The target is an AcrR family transcriptional regulator from Saccharopolyspora, or possibly one domain of it.

Target sequence: MSRGYHHGELRAALVRAARELIAERGVAEFSVAEVARRCAVSSAAPYRHFADRNALLAAVALSVAHELHDEVTAATARHTDPARRLADAAAAYTGYLIRHGTGLPTVFAGPLRGDRFPELRTAGRELTDEYLSLCFAVSPSAERALLLLEQLLTQAHGYATFYLDGVLSMQGYDLDVVTAKSAEAALTTINGSRLS

Starting nanobody, numbered sequentially along the chain: QVQLQESGGGVVGPGGSLRLACAFSGRTDDIQIMAWFRQTPGEERDFVAAITAVSGATSYGDFVEGRFTITRDNAKNTVNLQMNFLKPEDTADYYCAAVEPWFLVPTPDYWGQGTQVTVSS

In silico complex, binder last:
Amino acid sequence: MSRGYHHGELRAALVRAARELIAERGVAEFSVAEVARRCAVSSAAPYRHFADRNALLAAVALSVAHELHDEVTAATARHTDPARRLADAAAAYTGYLIRHGTGLPTVFAGPLRGDRFPELRTAGRELTDEYLSLCFAVSPSAERALLLLEQLLTQAHGYATFYLDGVLSMQGYDLDVVTAKSAEAALTTINGSRLS
Amino acid sequence: QVQLQESGGGVVGPGGSLRLACAFSGRTDDIQIMAWFRQTPGEERDFVAAITAVSGATSYGDFVEGRFTITRDNAKNTVNLQMNFLKPEDTADYYCAAVEPWFLVPTPDYWGQGTQVTVSS
């Protein structure tokens, strides 16, 4: 039952197990006790690394923010056209959410708001800045850029959740097809926003 | 948690220039966008310019027509608005504003007190 961990390995295992539970059940439903059980450690062991549930959740959220930011940056490097770059950034979120089962609802989870997790706030700010700078490049104002960002990430999230829920995968679409559809839908939304 | 302090307003003739400055203090990781707005009496606030806090991407209102430049100095926590070729229509109270980094909250969370710009013939 008990699992031996070398120095430092338990913290990483706890974060991985929490992330898996969040992917399965959502942010609201994971518990530290279940995380401990998955790692085959006592229910007290996680608290040597994390002061409470929200500290563990914040560590997961921080890893998601950094990973997504890296994938967005890589996706936008493929083109110079601002509209295509933004569409690819939105589709990168679709692909990330499908592969990992975690995304923006974790990064911006309500319990993590406030002053307690400054590293997460910085990472979330940097991720949002990447998307927002792309929206500025195709929008006539900051207000229109913020609206476009909301629309694009909502749409990208919808593609991912319909794939994960079986709606899109039952049509025979695989990950690459759904991600491409998300990019083309994003481009359509971007082009429509330019006409207003 | 963020405080904004404006300076640089004044009176200038048509075609003249002014440089507005906005110093912000407090939690610098609480800012996603820094912006300038303006307001004439009896009208809604108009968007003038915005700059993103990390990358420095900029956006301008249509009426700016290339005459204004927004810049920031991250080390000094300031945002400046260089206003060139001023017109009587540019007469307004100019407000510095900041938007917090919380996703899907598109309105400014913090406002300065304003600085008056008057362009007189």
């Amino acid at each position: 039952m008990s699992r031996g961990y070398h120095h430092g390995e338990l913290r990483a295992a706890l974060v991985r197990a929490a992330r898996e539970l969040i992917a399965e059940r959502g942010v609201a439903e994971f518990s530290v006790a279940e995380v401990a059980r998955r790692c085959a450690v006592s229910s007290a062991a996680p608290y040597r690394h994390f002061a409470d549930r929200n500290a563990l959740l914040a560590a997961v959220a921080l890893s998601v923010a950094h990973e997504l930011h890296d994938e967005v940056t890589a996706a936008t490097a493929r083109h110079t056209d601002p509209a295509r770059r933004l569409a690819d950034a939105a589709a990168a979120y679709t692909g990330y959410l499908i592969r990992h089962g975690t995304g923006l609802p974790t990064v911006f989870a309500g319990p993590l708001r406030g002053d307690r997790f400054p590293e997460l706030r910085t990472a979330g700010r940097e991720l949002t800045d990447e998307y927002l700078s792309l929206c500025f490049a195709v929008s006539p104002s900051a207000e229109r850029a913020l609206l476009l960002l909301e629309q694009l990430l909502t749409q990208a999230h919808g593609y991912a959740t319909f794939y994960l829920d079986g709606v899109l995968s039952m049509q025979g679409y695989d990950l690459d097809v759904v991600t491409a559809k998300s990019a083309e839908a994003a481009l359509t939304t971007i082009n429509g926003s330019r006409l207003s | 948690q963020v405080q904004l302090q404006e300076s640089g307003g004044g009176v200038v003739g048509p075609g003249g220039s002014l440089r507005l400055a906005c110093a912000f203090s407090g939690r610098t990781d609480d800012i996603q966008i820094m912006a300038w707005f303006r307001q004439t009496p009896g009208e809604e606030r108009d968007f003038v310019a915005a700059i993103t806090a990390v990358s420095g991407a900029t956006s301008y209102g249509d009426f700016v027509e290339g005459r204004f430049t927004i810049t920031r100095d991250n080390a000094k926590n300031t945002v400046n608005l260089q206003m060139n070729f001023l017109k009587p229509e540019d007469t307004a109270d100019y407000y510095c504003a900041a938007v917090e980094p919380w996703f899907l909250v598109p309105t400014p969370d913090y406002w300065g007190q304003g600085t008056q710009v008057t362009v007189s013939s």

Every structure and outcome described here was computed, and none has been checked by experiment.

## Step 1: Asp29 in CDR1

Swapping the binder's Asp29 to Ser left predicted binding essentially unchanged. The aspartate had formed a salt bridge with the target's Arg121, whereas serine only brushed Arg125. Elsewhere, the binder's Phe103 picked up packing against the target's Leu104. The bridge seemed dispensable, perhaps because the neighboring Asp30 also paired with Arg121. The starting design remained the current lead.

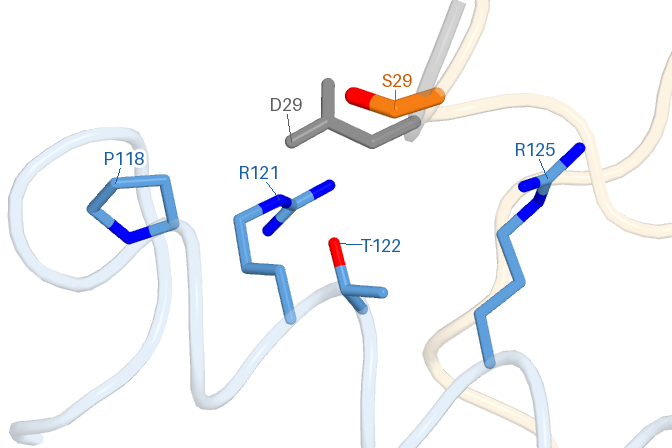
Asp29 to Ser near the target's Arg121 and Arg125, with the old side chain gray, the new one orange and target residues blue. The close-ups each come from a single predicted structure, whose polar contacts are dashed; a bond that most other predictions lack is treated as absent in the text.

## Step 2: Ala53 in CDR2

Ala53 to Val was computed to be neutral and was not kept. Both side chains merely grazed the target's Arg125 and Asp129, so the added hydrophobic bulk apparently found little to bury itself against.

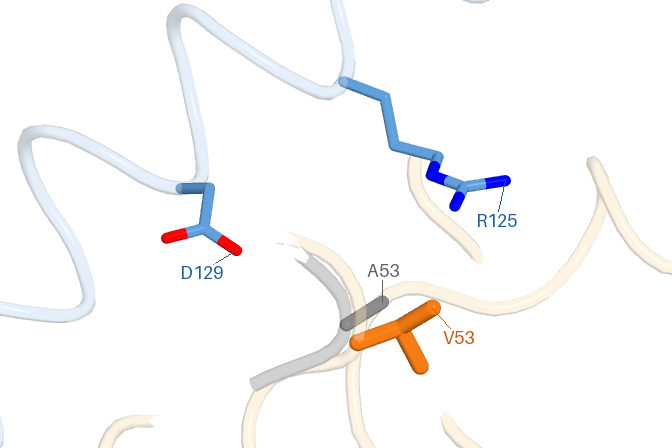
Ala53 to Val beside the target's Arg125 and Asp129.

## Step 3: Thr52 in CDR2

Thr52 to Tyr gave a far poorer predicted binder and was discarded. Threonine had hydrogen-bonded to the target's Asp129 while packing against Leu132 and Phe136. The variant could not be placed reliably on the target, but a large ring probably could neither fit that space nor put its hydroxyl where threonine's had been.

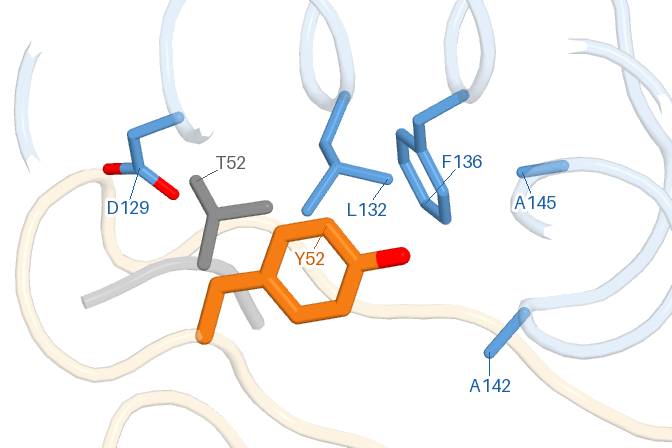
Thr52 to Tyr with the target's Asp129, Leu132 and Phe136.

## Step 4: Ser59 in CDR2

Ser59 to Tyr was predicted to impair binding severely and was also dropped. Serine had rested on the target's Phe136 and hydrogen-bonded to the backbone of Ala142. No trustworthy complex emerged with tyrosine, which may have been too bulky to sit so close to the target's main chain.

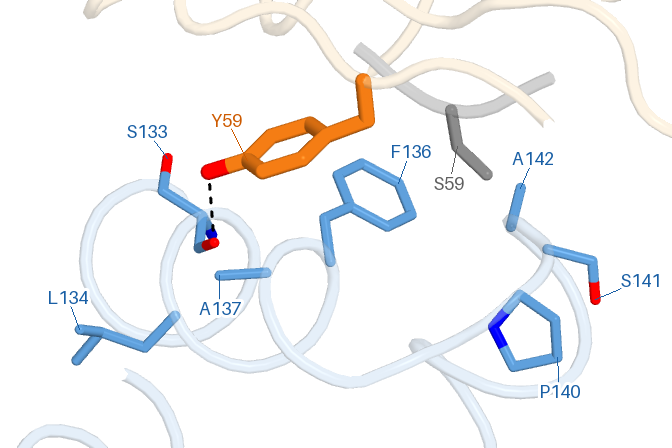
Ser59 to Tyr near the target's Phe136, Ser141 and Ala142.

## Step 5: Asp29 in CDR1

With Asp29 to Ile, the design performed about as well as the current lead in silico, and the lead stood. Like serine, isoleucine gave up the salt bridge to the target's Arg121 and only skimmed Arg125. Tolerance of both polar and hydrophobic replacements suggested that this side chain contributed little.

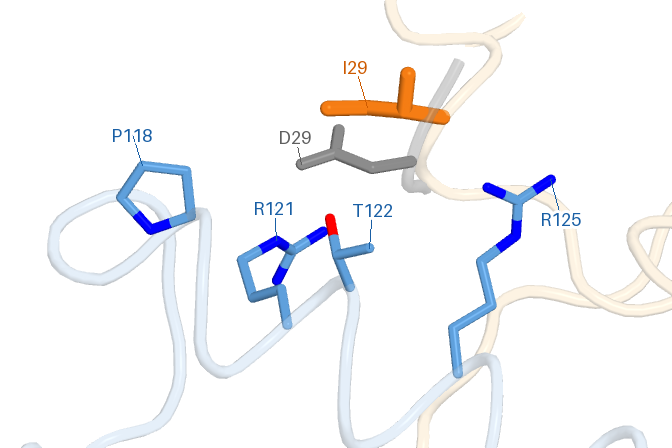
Asp29 to Ile near the target's Arg121 and Arg125.

## Step 6: Trp102 in CDR3

Trp102 to Tyr was expected to leave affinity about the same, so tryptophan stayed. Its indole had packed against the target's Phe108 and Arg113, and the smaller ring retained only Arg113. An aromatic face against that arginine may have been enough in this background.

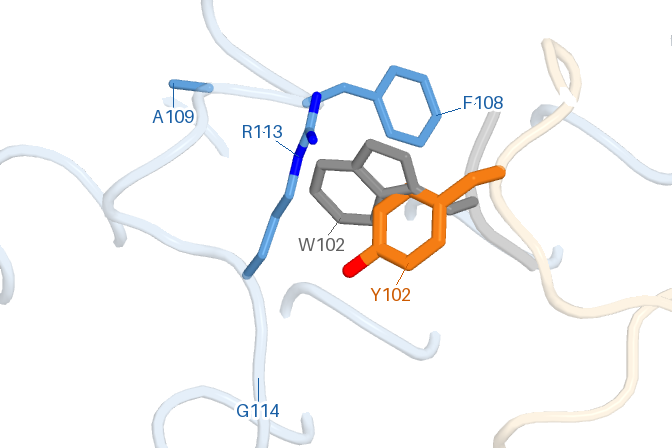
Trp102 to Tyr beside the target's Phe108 and Arg113.

## Step 7: Val54 in CDR2

Val54 to Tyr made no appreciable difference to predicted binding and was not adopted. Tyrosine lost valine's packing on the target's Arg125 but preserved that on Glu126 and Asp129, along with the backbone hydrogen bond to Asp129. A backbone bond to Arg125 also shifted from the binder's Ile31 to Asp29. Position 54 seemed to have room to spare, with its hydrogen bond independent of the side chain.

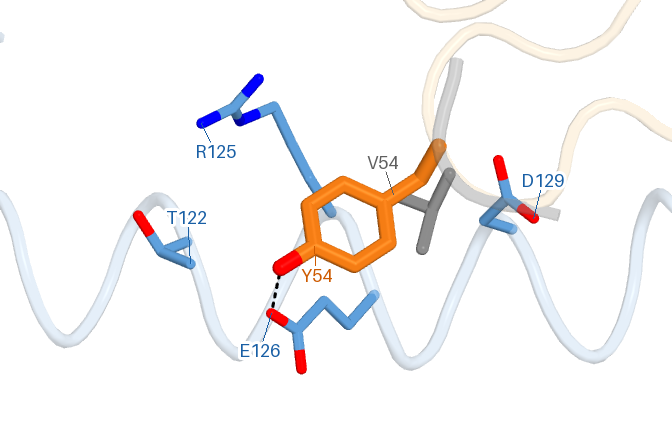
Val54 to Tyr with the target's Arg125, Glu126 and Asp129.

## Step 8: Thr52 in CDR2

Thr52 to Glu was computed to be strongly unfavorable and was rejected. No reliable binding mode was found. Like tyrosine, glutamate removed the compact hydroxyl-bearing side chain that had bonded to the target's Asp129, and it would presumably also have put a negative charge beside that aspartate.

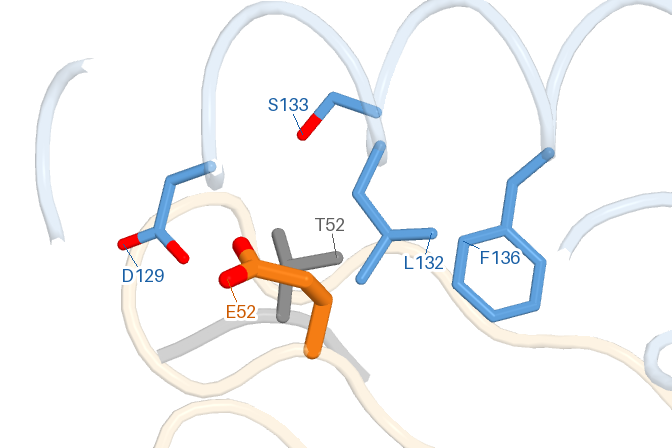
Thr52 to Glu near the target's Asp129, Leu132 and Phe136.

## Step 9: Gln32, Thr52 and Ser55

Gln32 to Glu in CDR1, combined with Thr52 to Ala and Ser55 to Tyr in CDR2, underperformed badly in silico, and none was retained. Gln32 had hydrogen-bonded to the backbone of the target's Arg125 and packed on Arg125 and Thr128, while Thr52 and Ser55 had both bonded to Asp129. The variant had no dependable placement. Disturbing so much of this polar network was a plausible cause, but no single swap could be blamed.

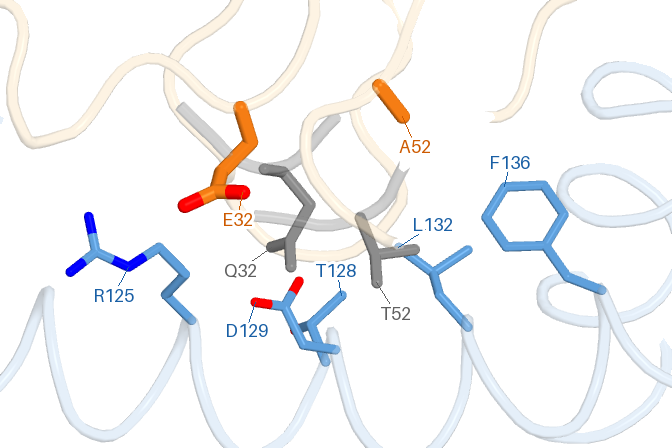
Gln32 to Glu and Thr52 to Ala with the target's Arg125, Thr128, Asp129, Leu132 and Phe136.

## Step 10: Ser59 in CDR2

Ser59 to Asn produced a better predicted binder, which became the current lead. In place of serine's bond to the target's Ala142, asparagine hydrogen-bonded to the backbone of Phe136, Ser139 and Ser141, and packed on Phe136 and Ser141. The binder's Asp29 also gained a backbone bond to Arg125. Where a target helix gives way to a loop, main-chain groups are left available, and a compact amide that both donates and accepts hydrogen bonds probably suited them as tyrosine had not.

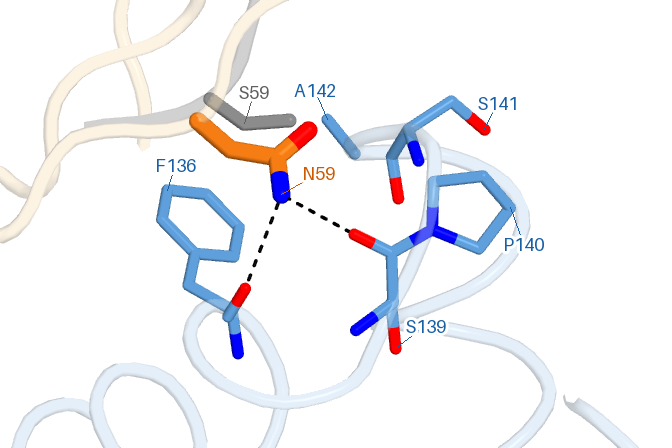
Ser59 to Asn with the target's Phe136, Ser139, Ser141 and Ala142.

## Step 11: Pro101 in CDR3

Pro101 to Phe was expected to enhance affinity and was carried forward. Proline had made no consistent contact in the current lead, whereas the ring packed against the target's Thr128, Leu146 and Leu149. The binder's Trp102 gained a hydrogen bond to the backbone of Phe108, and its Phe103 gained packing on the target's Leu104. Filling a largely nonpolar site likely outweighed the packing lost between the binder's Thr52 and Leu132, and between its Val54 and Glu126.

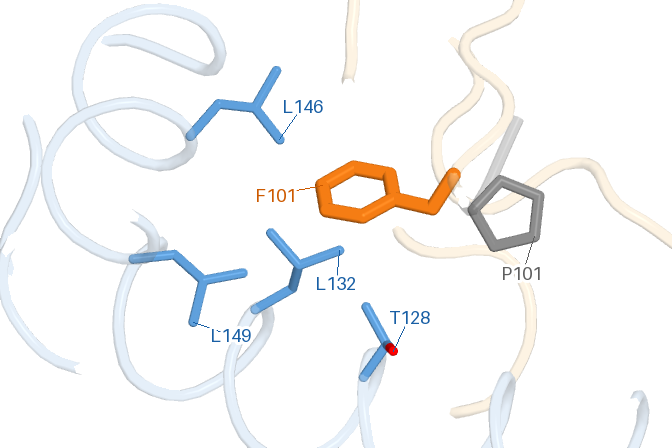
Pro101 to Phe among the target's Thr128, Leu132, Leu146 and Leu149.

## Step 12: Ala57, Val99 and Phe103

Ala57 to Ser in CDR2, together with Val99 to Asn and Phe103 to Tyr in CDR3, outperformed the current lead in silico, and all three were kept. Ser57 added a hydrogen bond to the target's Ser133, on which alanine had only packed. Asn99 just reached Leu146, where valine had made no steady contact. Tyr103 lay against Arg113, whereas phenylalanine had packed on the target's Leu104 and Phe108.

The binder's Phe101 also traded Leu146 and Leu149 for Phe108, Arg121 and Gly124, and its Trp102 lost the bond to the Phe108 backbone. Either the new polar contact or the CDR3 repacking could have helped, so the gain belonged to the set.

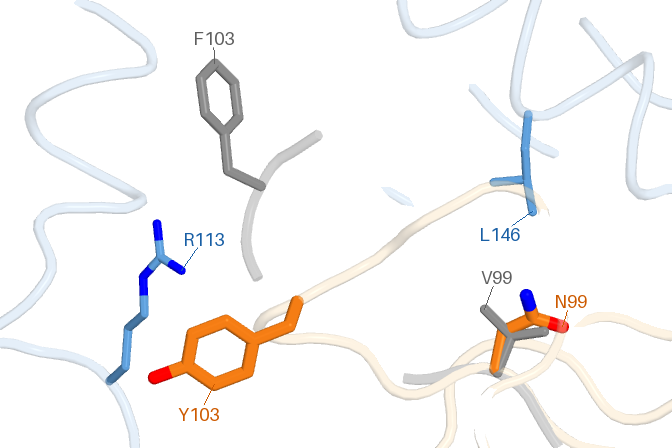
Phe103 to Tyr and Val99 to Asn near the target's Arg113 and Leu146, with the old binder laid onto the new pose.

## Step 13: Ile51 in CDR2

Predicted binding held level with Ile51 to Val, and isoleucine stayed. Either residue made only glancing contact with the target's Phe136, consistent with a peripheral role. The binder's Trp102 lost its packing on Leu120 at no evident cost.

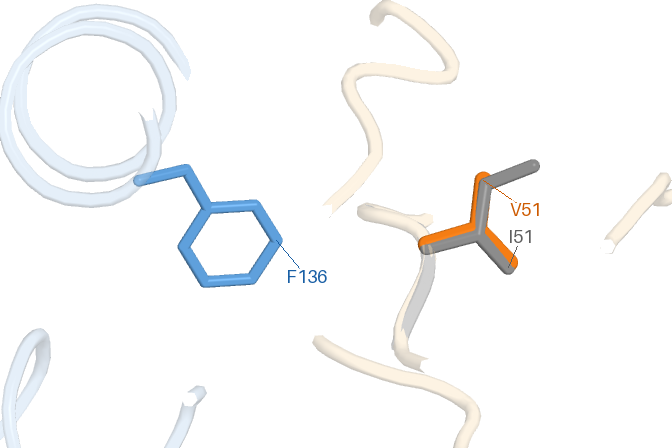
Ile51 to Val near the target's Phe136.

## Step 14: Ile31 in CDR1

Ile31 to His was expected to reduce affinity and was set aside. The backbone hydrogen bond to the target's Arg125 survived, so local contacts did not explain the result. The losses appeared in CDR3, where Phe101 left the target's Thr128, and Trp102 lost both its packing on Leu112 and its backbone bond to Arg113. Isoleucine may have helped support the binder's loops.

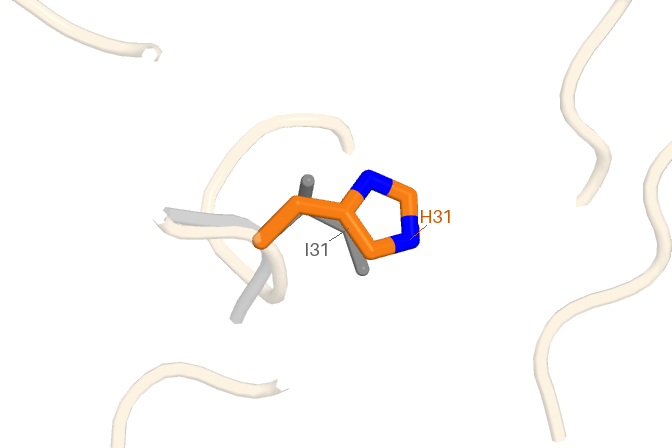
Ile31 to His, with no target residue close enough to be drawn.

## Step 15: Thr52 in CDR2

Thr52 to Pro was predicted to impair binding drastically and was not taken forward. Threonine had still been bonding to the target's Asp129 and packing on Phe136, and again its replacement yielded no credible complex. Proline is compact but has no hydrogen-bond donor, and it may also have strained the loop.

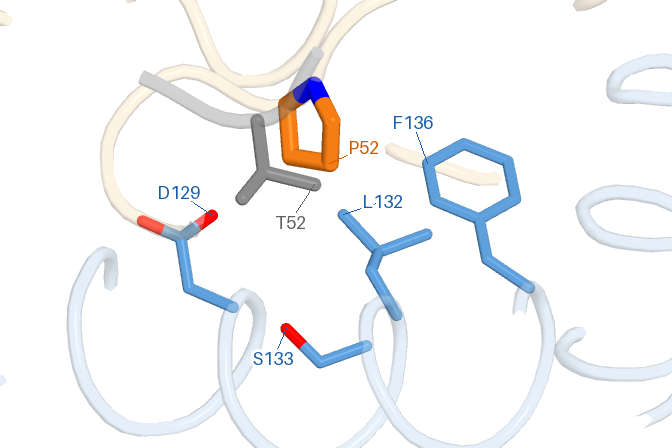
Thr52 to Pro with the target's Asp129, Leu132 and Phe136.

## Step 16: Ser57 in CDR2

Ser57 to Gln made a poorer predicted binder, so serine was retained. Glutamine packed on the target's Ser133 and Phe136 but lost the hydrogen bond to Ser133. Farther off, the binder's Trp102 lost its packing on Leu112 and Leu120 and its backbone bond to Arg113. The longer side chain may have overshot its partner and nudged the whole binder.

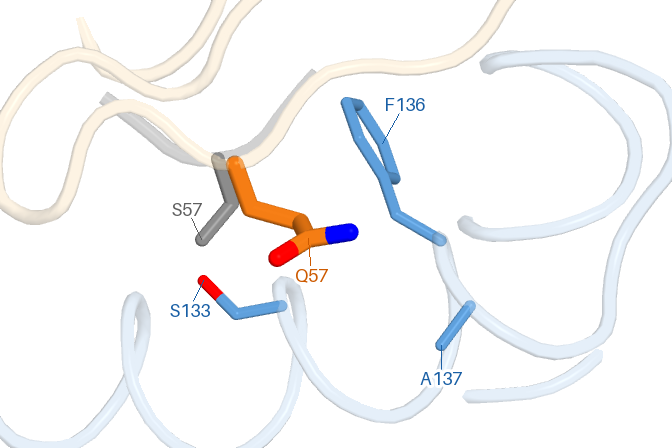
Ser57 to Gln beside the target's Ser133 and Phe136.

## Step 17: Ser55 in CDR2

Ser55 to Gly was computed to be neither favorable nor unfavorable, leaving the current lead in place. Glycine gave up the side-chain hydrogen bonds to the target's Asp129 and Ser133 but kept the backbone bond to Asp129. The binder's Thr52 and Ser57 probably satisfied those partners well enough.

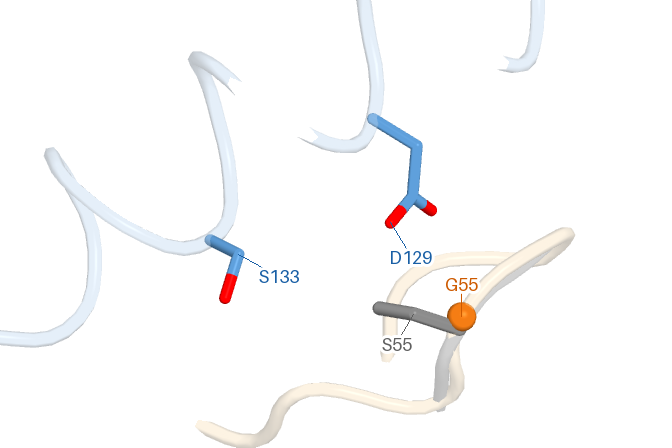
Ser55 to Gly near the target's Asp129 and Ser133.

## The resulting design

The best design came from step 12 and carried Ala57 to Ser, Ser59 to Asn, Val99 to Asn, Pro101 to Phe and Phe103 to Tyr. It was a far better predicted binder than the start, with a confidently modelled interface.

Final sequence: QVQLQESGGGVVGPGGSLRLACAFSGRTDDIQIMAWFRQTPGEERDFVAAITAVSGSTNYGDFVEGRFTITRDNAKNTVNLQMNFLKPEDTADYYCAANEFWYLVPTPDYWGQGTQVTVSS

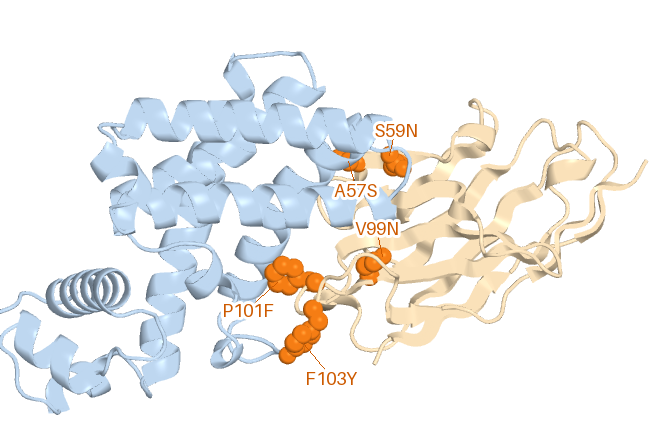
The whole final complex, with the target pale blue, the binder pale orange and the side chains that differ from the start as orange spheres.

## What the target wants

The predictions favored compact polar side chains in CDR2, facing the target helix that bears Asp129, Ser133 and Phe136. The binder's Thr52 appeared essential, since every variant that replaced it fared far worse. Asparagine was preferred at 59 for reaching the target's backbone around Ser139 and Ser141, and serine did better than glutamine at 57.

In CDR3, the predictions favored an aromatic ring at 101, which finally lay against the target's Phe108 and the helical stretch from Arg121 to Thr128. The binder's Trp102 and Tyr103 met Arg113, although tyrosine had also served at 102 in the starting design. Its Gln32 engaged Arg125, its Asp30 paired with Arg121, and its Ile33, Leu104 and Pro106 covered Leu146, though none of these was tested alone.

Binder positions 29, 51, 53, 54 and 55 tolerated the single swaps tried without predicted gain. The changes to avoid, by these predictions, were bulk, negative charge or proline at 52, tyrosine at 59, glutamine at 57 and histidine at 31.